The target is a GIY-YIG catalytic domain-containing protein from Herpetosiphon: MEDQLIPLLRPMTIVPVANLIDQRNAVPAESGIYGWWFKTLPPQVPSAGCLQVDDWTLLHIGISPSGHNPKTTRHLRHRLNDHLSGGANRSTLRMSLGCLLSEQLNLCLAPHGASKYLTFGAGEQRLSHWLTQHTGISWMLHSQPWELKPIILKQYSLPLNINNNDHPFVATLKRLREQAKLQARLE

The starting design is a 94-residue minibinder: GYLRFLEENQADPERIARFFGESLRKFGERRVRSPEAKVALYRAIDQMMDLFSEDNLGNHSFEGLDFAQQQAELARRFLESQGFDADAFFAELR

A model of the two together, with the target as the first chain:
Amino acid sequence: MEDQLIPLLRPMTIVPVANLIDQRNAVPAESGIYGWWFKTLPPQVPSAGCLQVDDWTLLHIGISPSGHNPKTTRHLRHRLNDHLSGGANRSTLRMSLGCLLSEQLNLCLAPHGASKYLTFGAGEQRLSHWLTQHTGISWMLHSQPWELKPIILKQYSLPLNINNNDHPFVATLKRLREQAKLQARLE
Amino acid sequence: GYLRFLEENQADPERIARFFGESLRKFGERRVRSPEAKVALYRAIDQMMDLFSEDNLGNHSFEGLDFAQQQAELARRFLESQGFDADAFFAELR
Repeated sequence: MEDQLIPLLRPMTIVPVANLIDQRNAVPAESGIYGWWFKTLPPQVPSAGCLQVDDWTLLHIGISPSGHNPKTTRHLRHRLNDHLSGGANRSTLRMSLGCLLSEQLNLCLAPHGASKYLTFGAGEQRLSHWLTQHTGISWMLHSQPWELKPIILKQYSLPLNINNNDHPFVATLKRLREQAKLQARLE
Repeated sequence: GYLRFLEENQADPERIARFFGESLRKFGERRVRSPEAKVALYRAIDQMMDLFSEDNLGNHSFEGLDFAQQQAELARRFLESQGFDADAFFAELR
């Protein structure tokens, strides 16, 4: 493991999402990479080979900004806010978790608004609550995080990263997402 | 038109994704007749929105293009891969 990745992949402190609800500025408004850690595995998600720190399991990483765009103003704080308080239509993590937790949390994906974007509607609040109870984050700052993400995806077991990832759970997760999305649109 | 929209919204990739997804929905709904083609259309719409999502945005680069041109080129290649008439699609975005 690269020593420069320790704050992300072997952190001394994982920040519980519950501690971020009223303190979003604890996450820097800077470019970087984040890890999403779980004390409770979502249904079906395998943990074989995943990094663990105490009782936390790393299941997902992400970056902000997401690519080389010299005019971007996106940063870690923006992206974490998308996952913490956005809808499933703005967060691949929320969409994936909502599909996995749909029976447990009684979630129903459906079109909403004039543009018919898919969200869990009122169920988004139950998903946000689940995140506060069961997850935490780590991060590291980096000026060009899009260069690191593919390297990390190639070297580590990250079952909740659905894009550019060879993890065997990706096919199952994509199928669950597709089935939920088609059901929501065909009703 | 659409190039100006893309340039003005480069700080909000999810808005760009929704723009392309909604554009494809409108374009495809005028052309799709069978139930099977409707399922394929909605699958393509969701795939197009995922292509432009923040988790995917940095996975594609086209040398020599500015930001808006890169988004338009990415959309064009996707549409062609799904069998849509990309020239007609972009003509309707004017």

The site includes a target loop from S66 to R74, helical residues R79, D82 and R90, a stretch around Y117, and a helix carrying K181, L182 and R185. The binder faces it mainly with helices 2 and 3 and nearby loops. All structures and binding effects here are computed, not measured. Each mutant is compared with its parent, the best design up to that point.

## Mutant 1

Binder A11 grazes target T73 and R74, and binder D50 grazes target R177. With A11->E and D50->G, is binding increased, decreased or unchanged?

Predicted binding is decreased, and the parent stays. The mutant has no reliable pose. Glycine may loosen helix 3, or glutamate may fit poorly against the target loop.

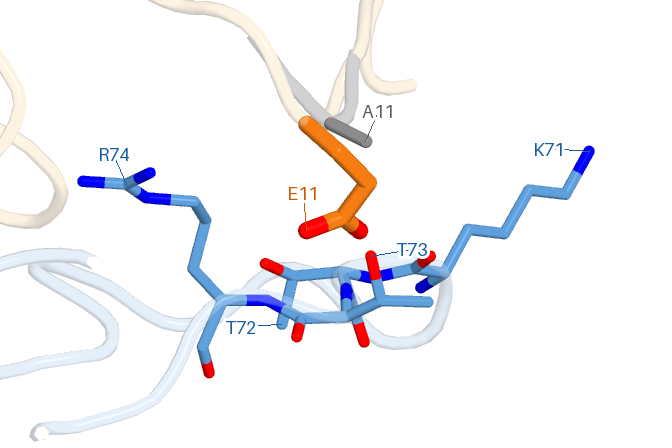
A11->E laid onto the parent's pose by target K71, T72, T73 and R74, with the old side chain gray, the new one orange and target residues blue. These views use one predicted model apiece and draw its polar contacts as dashes; the description keeps to bonds found in a majority of the models.

## Mutant 2

Binder Y42, on helix 3, rests against target R185. Does Y42->Q do anything to binding at all?

Yes, it weakens predicted binding and is dropped. No dependable pose emerges, but the ring probably offers arginine a broad surface that glutamine cannot match.

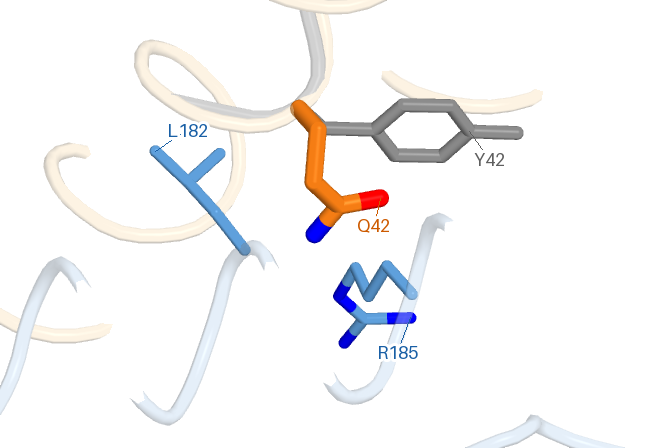
Y42->Q laid onto the parent's pose, with target L182 and R185.

## Mutant 3

Binder D46, on helix 3, forms a salt bridge with target R185. Would swapping in D46->N be an upgrade?

Yes, a large predicted upgrade, and this becomes the parent. N46 hydrogen-bonds to target R185 and lies against target K181. Binder E14 gains bonds to target N89 and R90, and binder V39 meets target L182, while binder R43 loses its salt bridge to target E178. The neutral amide may let the whole face seat better.

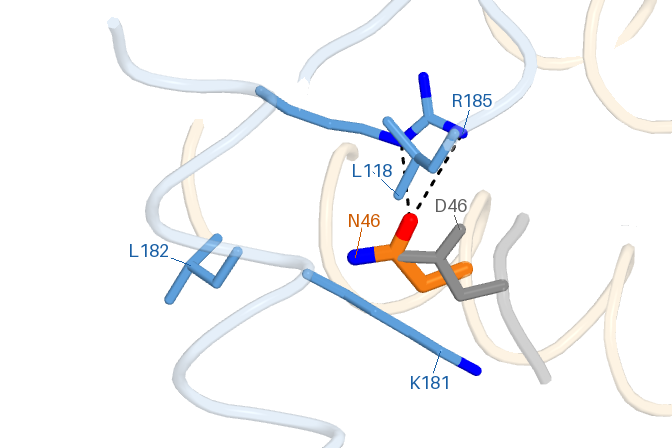
D46->N with target L118, K181, L182 and R185.

## Mutant 4

Binder R18, on helix 2, touches target S115 and Y117 and sits near the like charge of target R90. Does R18->E improve binding?

No, predicted binding stays about the same, so the parent stands. E18 hydrogen-bonds to target N89 and S115 and still touches Y117. Binder E14 loses its own bond to target N89, so gain and loss may cancel.

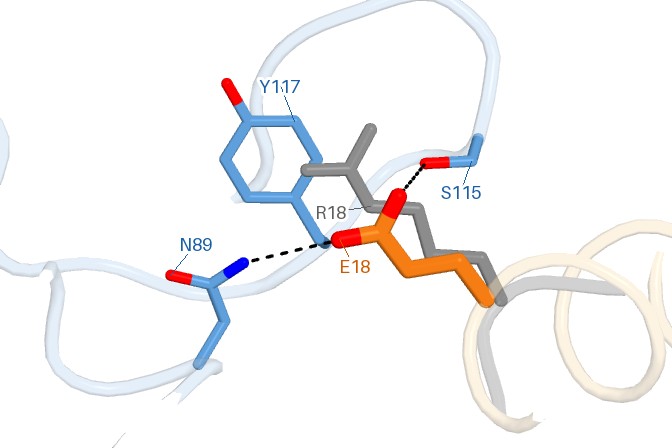
R18->E with target N89, S115 and Y117.

## Mutant 5

Binder loop residue Q10 touches target K71 and makes a backbone hydrogen bond to N69, while binder R43 leans on target L182. Do Q10->R and R43->K leave binding increased, decreased or unchanged?

Sharply decreased in the prediction, so neither is kept. The pose shifts, leaving R10 brushing target S115 and Y117 and K43 paired with target E147. A new positive charge beside target K71 may drive the move, though neither change is tested alone.

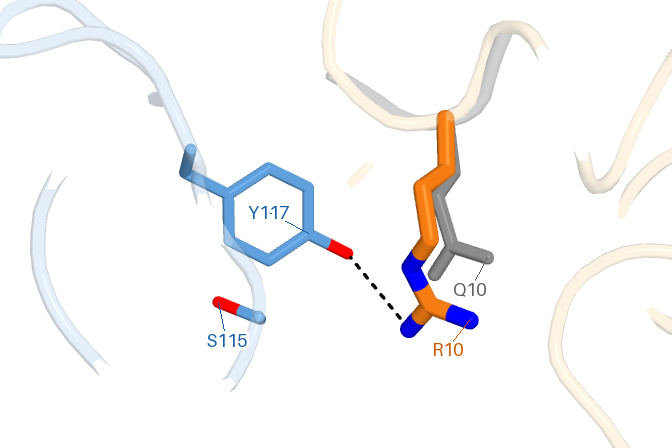
Q10->R with target S115 and Y117, the parent laid onto the new pose.

## Mutant 6

Binder R18 lies against target S115 and Y117, and binder loop residue L57 skims target S66. Do R18->E and L57->V do anything to binding?

Not really: the pair is predicted to be neutral, and the parent stays. E18 bonds to target N89, while binder E14 loses its bonds to target N89 and R90, probably another even trade. V57 remains marginal.

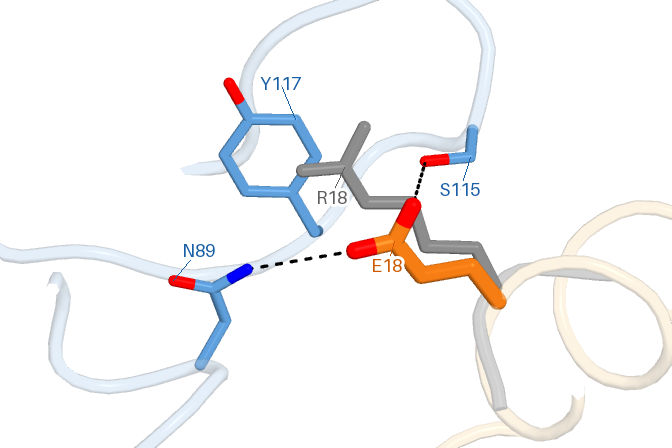
R18->E beside target N89, S115 and Y117.

## Mutant 7

Binder E14, on helix 2, has a hydrogen bond to target N89 and a salt bridge to target R90. Would E14->A be an upgrade?

No, the prediction is more of a wash, and E14 stays. Alanine keeps only a contact with target R90. The lost bonds apparently add little, perhaps because water competes for them.

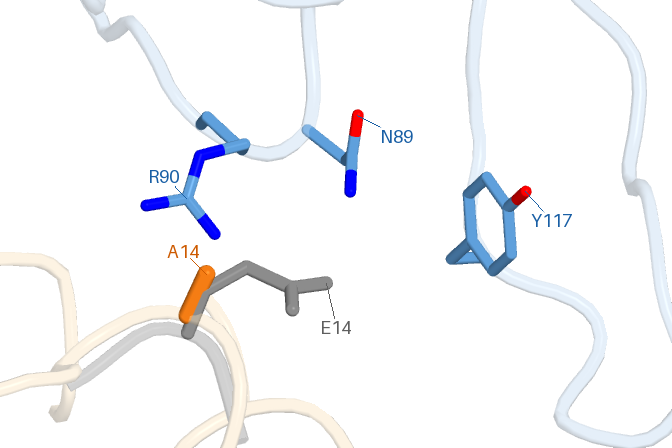
E14->A with target N89, R90 and Y117.

## Mutant 8

Binder E22, on helix 2, touches target S115, and binder D50, on helix 3, now pairs with target K181. Do E22->Y and D50->W improve binding?

No, predicted binding is far worse, with no trustworthy pose, and both are discarded. Tryptophan cannot keep the salt bridge, and either bulky ring could crowd the interface.

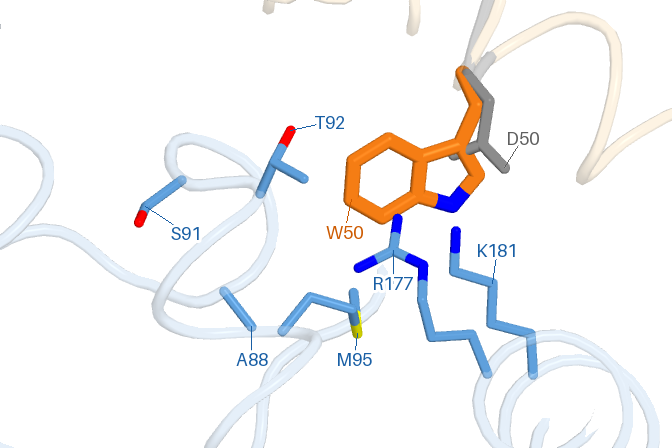
D50->W laid onto the parent's pose, with target residues including T92, M95, R177 and K181.

## Mutant 9

In the binder loop after helix 3, E54 forms a salt bridge with target R74, while D55 forms one with target R79 and hydrogen-bonds to target T92. After E54->N and D55->T, is binding increased, decreased or unchanged?

Computed binding is greatly decreased, and the parent stands. The mutant cannot be placed reliably. Removing both acids probably leaves the target arginines without partners, though the share of each change is unknown.

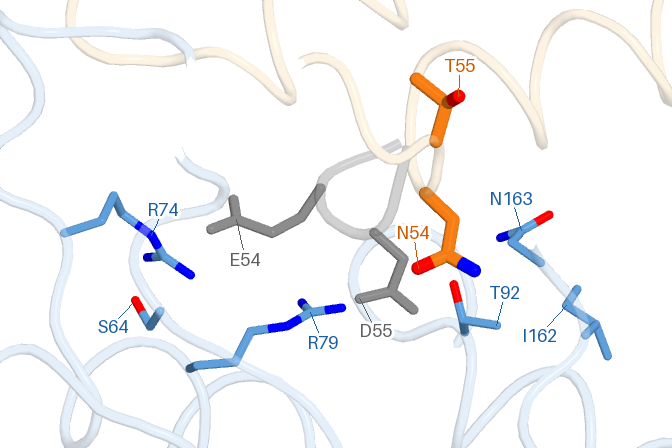
E54->N and D55->T laid onto the parent's pose, with target residues including R74, R79 and T92.

## Mutant 10

Binder loop residues A11 and L57 only just reach target R74 and S66, respectively. Suppose A11->D and L57->I go in: is that an upgrade?

Yes, a predicted upgrade, and both pass into the new parent. D11 hydrogen-bonds to target T72 and T73, including the T73 backbone, and nestles against R74. I57 still only skims target S66, so aspartate is the likelier contributor. Its short reach may suit this loop better than the glutamate of mutant 1, though both come with a second change.

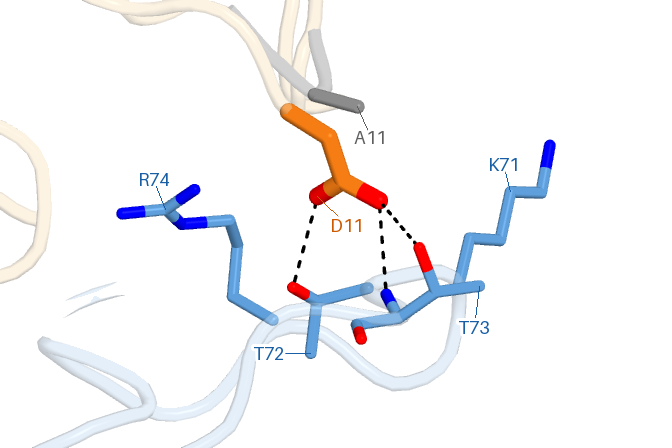
A11->D with target K71, T72, T73 and R74.

## Mutant 11

Binder R18 still touches target S115 and Y117, and binder M49, on helix 3, grazes target R185. Do R18->E and M49->E affect binding at all?

Yes, they greatly weaken predicted binding and are dropped. The pose shifts, with E18 bridging to target R90 and E49 to target R185, while binder E14 loses its bonds. Since R18->E is neutral in an earlier parent, suspicion falls on M49->E or the combination.

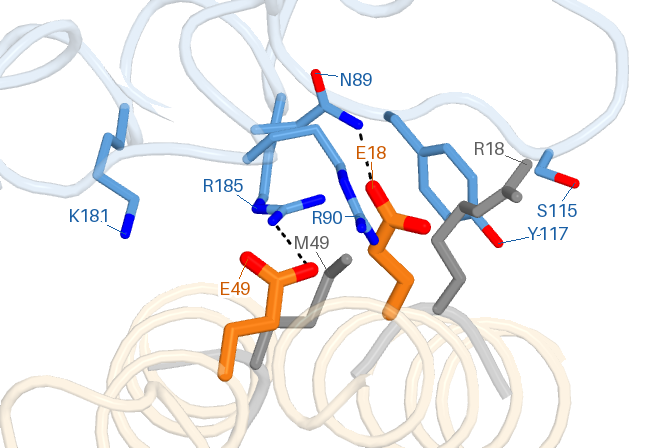
R18->E and M49->E with target N89, R90, S115, Y117, K181 and R185.

## Mutant 12

Binder loop residue N59 makes slight contact with target N164. Does N59->E make the design bind better?

No, modelled binding stays about level, and N59 is retained. E59 hydrogen-bonds to target N164 and binder N56 to target N163, but binder D55 loses its packing against target T92. These small exchanges seem to balance.

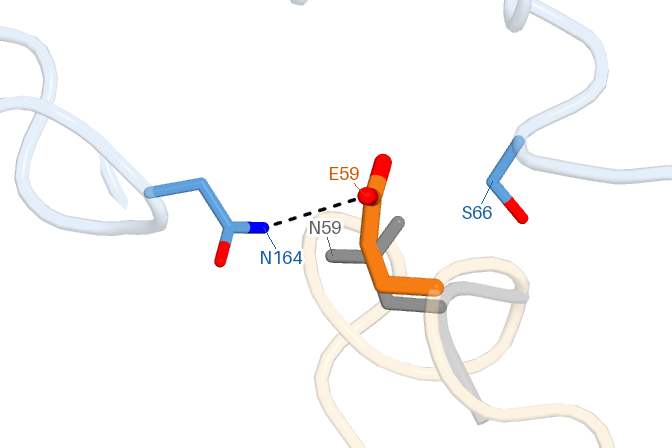
N59->E with target S66 and N164.

## Mutant 13

Binder E14 bonds to target N89 and R90, while binder N46 touches target K181 and bonds to R185. With E14->D and N46->M, is binding increased, decreased or unchanged?

Heavily decreased in the prediction, with no credible pose, so the parent stays. Position 14 tolerates alanine, which points toward the loss of the amide at 46, although aspartate could also destabilize helix 2.

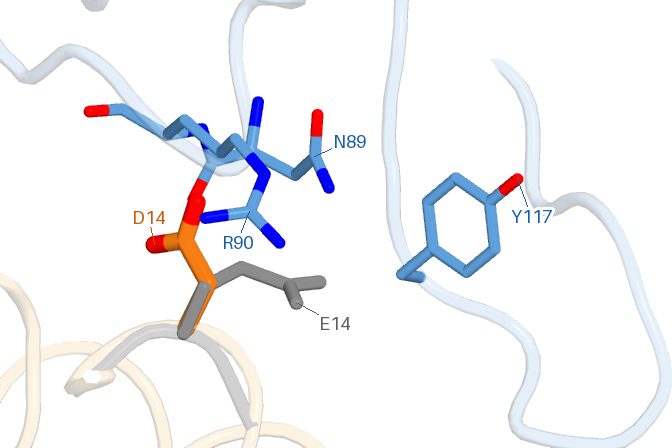
E14->D laid onto the parent's pose, with target N89, R90 and Y117.

## Mutant 14

Binder D11 hydrogen-bonds to target T72 and T73, and binder V39, on helix 3, sits against target L182. Do D11->N and V39->I do anything to binding?

Yes, predicted binding becomes much weaker, and neither is kept. With the pose uncertain, the cause is open: asparagine may hold the basic target loop less well, or isoleucine may crowd target L182.

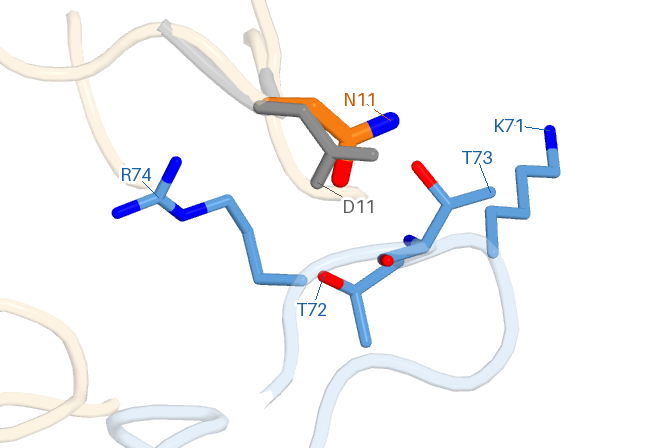
D11->N laid onto the parent's pose, with target K71, T72, T73 and R74.

## Mutant 15

Binder N9, on helix 1, has no consistent contact with the target. Would N9->D be an upgrade?

No, a predicted downgrade, so N9 stays. D9 touches target K71 and T72 and bonds to T73. Binder D11 gains a salt bridge with target R74 but lets go of T72, and binder Q10 loses its bond to target N69. The two aspartates may compete for one loop.

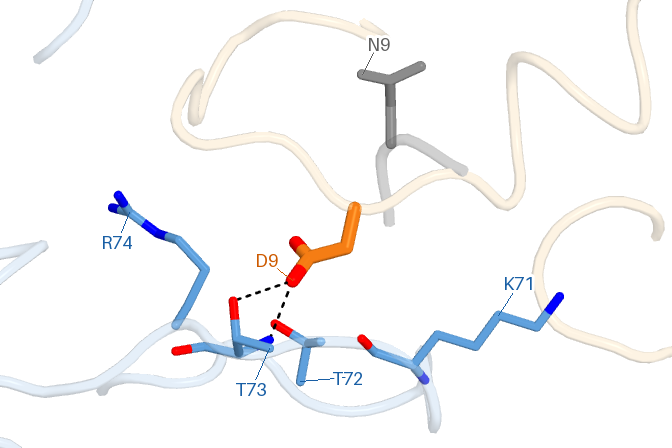
N9->D with target K71, T72, T73 and R74, the parent laid onto the new pose.

## The resulting design

Mutant 10 is the best overall, carrying A11->D, D46->N and L57->I, and is predicted to bind far better than the start, with a confidently modelled interface: GYLRFLEENQDDPERIARFFGESLRKFGERRVRSPEAKVALYRAINQMMDLFSEDNIGNHSFEGLDFAQQQAELARRFLESQGFDADAFFAELR

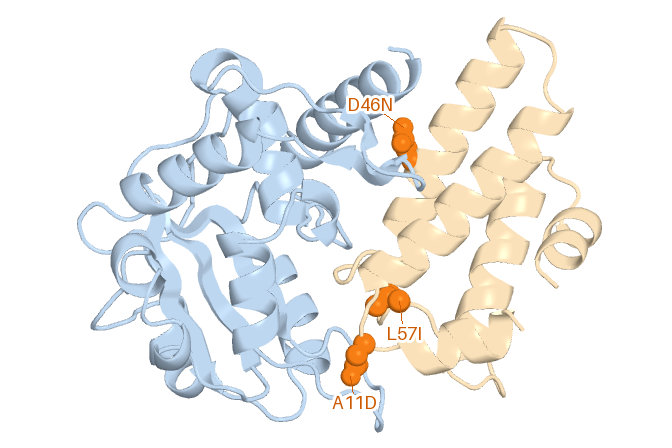
The final complex, with the target pale blue, the binder pale orange and side chains that differ from the start as orange spheres.

The predictions favor acidic binder loops: aspartate at 11 for target T72 and T73, and the E54 and D55 pair near target R74, R79 and T92. On helix 3 they favor tyrosine at 42 and a neutral amide at 46 against target R185, both supported by single changes. Evidence for keeping binder V39 against target L182 and binder D50 against target K181 comes only from paired changes, as does that for the loop acids.

Binder positions 14, 18, 57 and 59 appear more forgiving. The predictions disfavor a second aspartate at 9 and, less certainly, arginine at 10, glutamate at 49, methionine at 46, and glycine or tryptophan at 50. Although the site is rich in positive charge, an extra acid or salt bridge does not by itself improve predicted binding.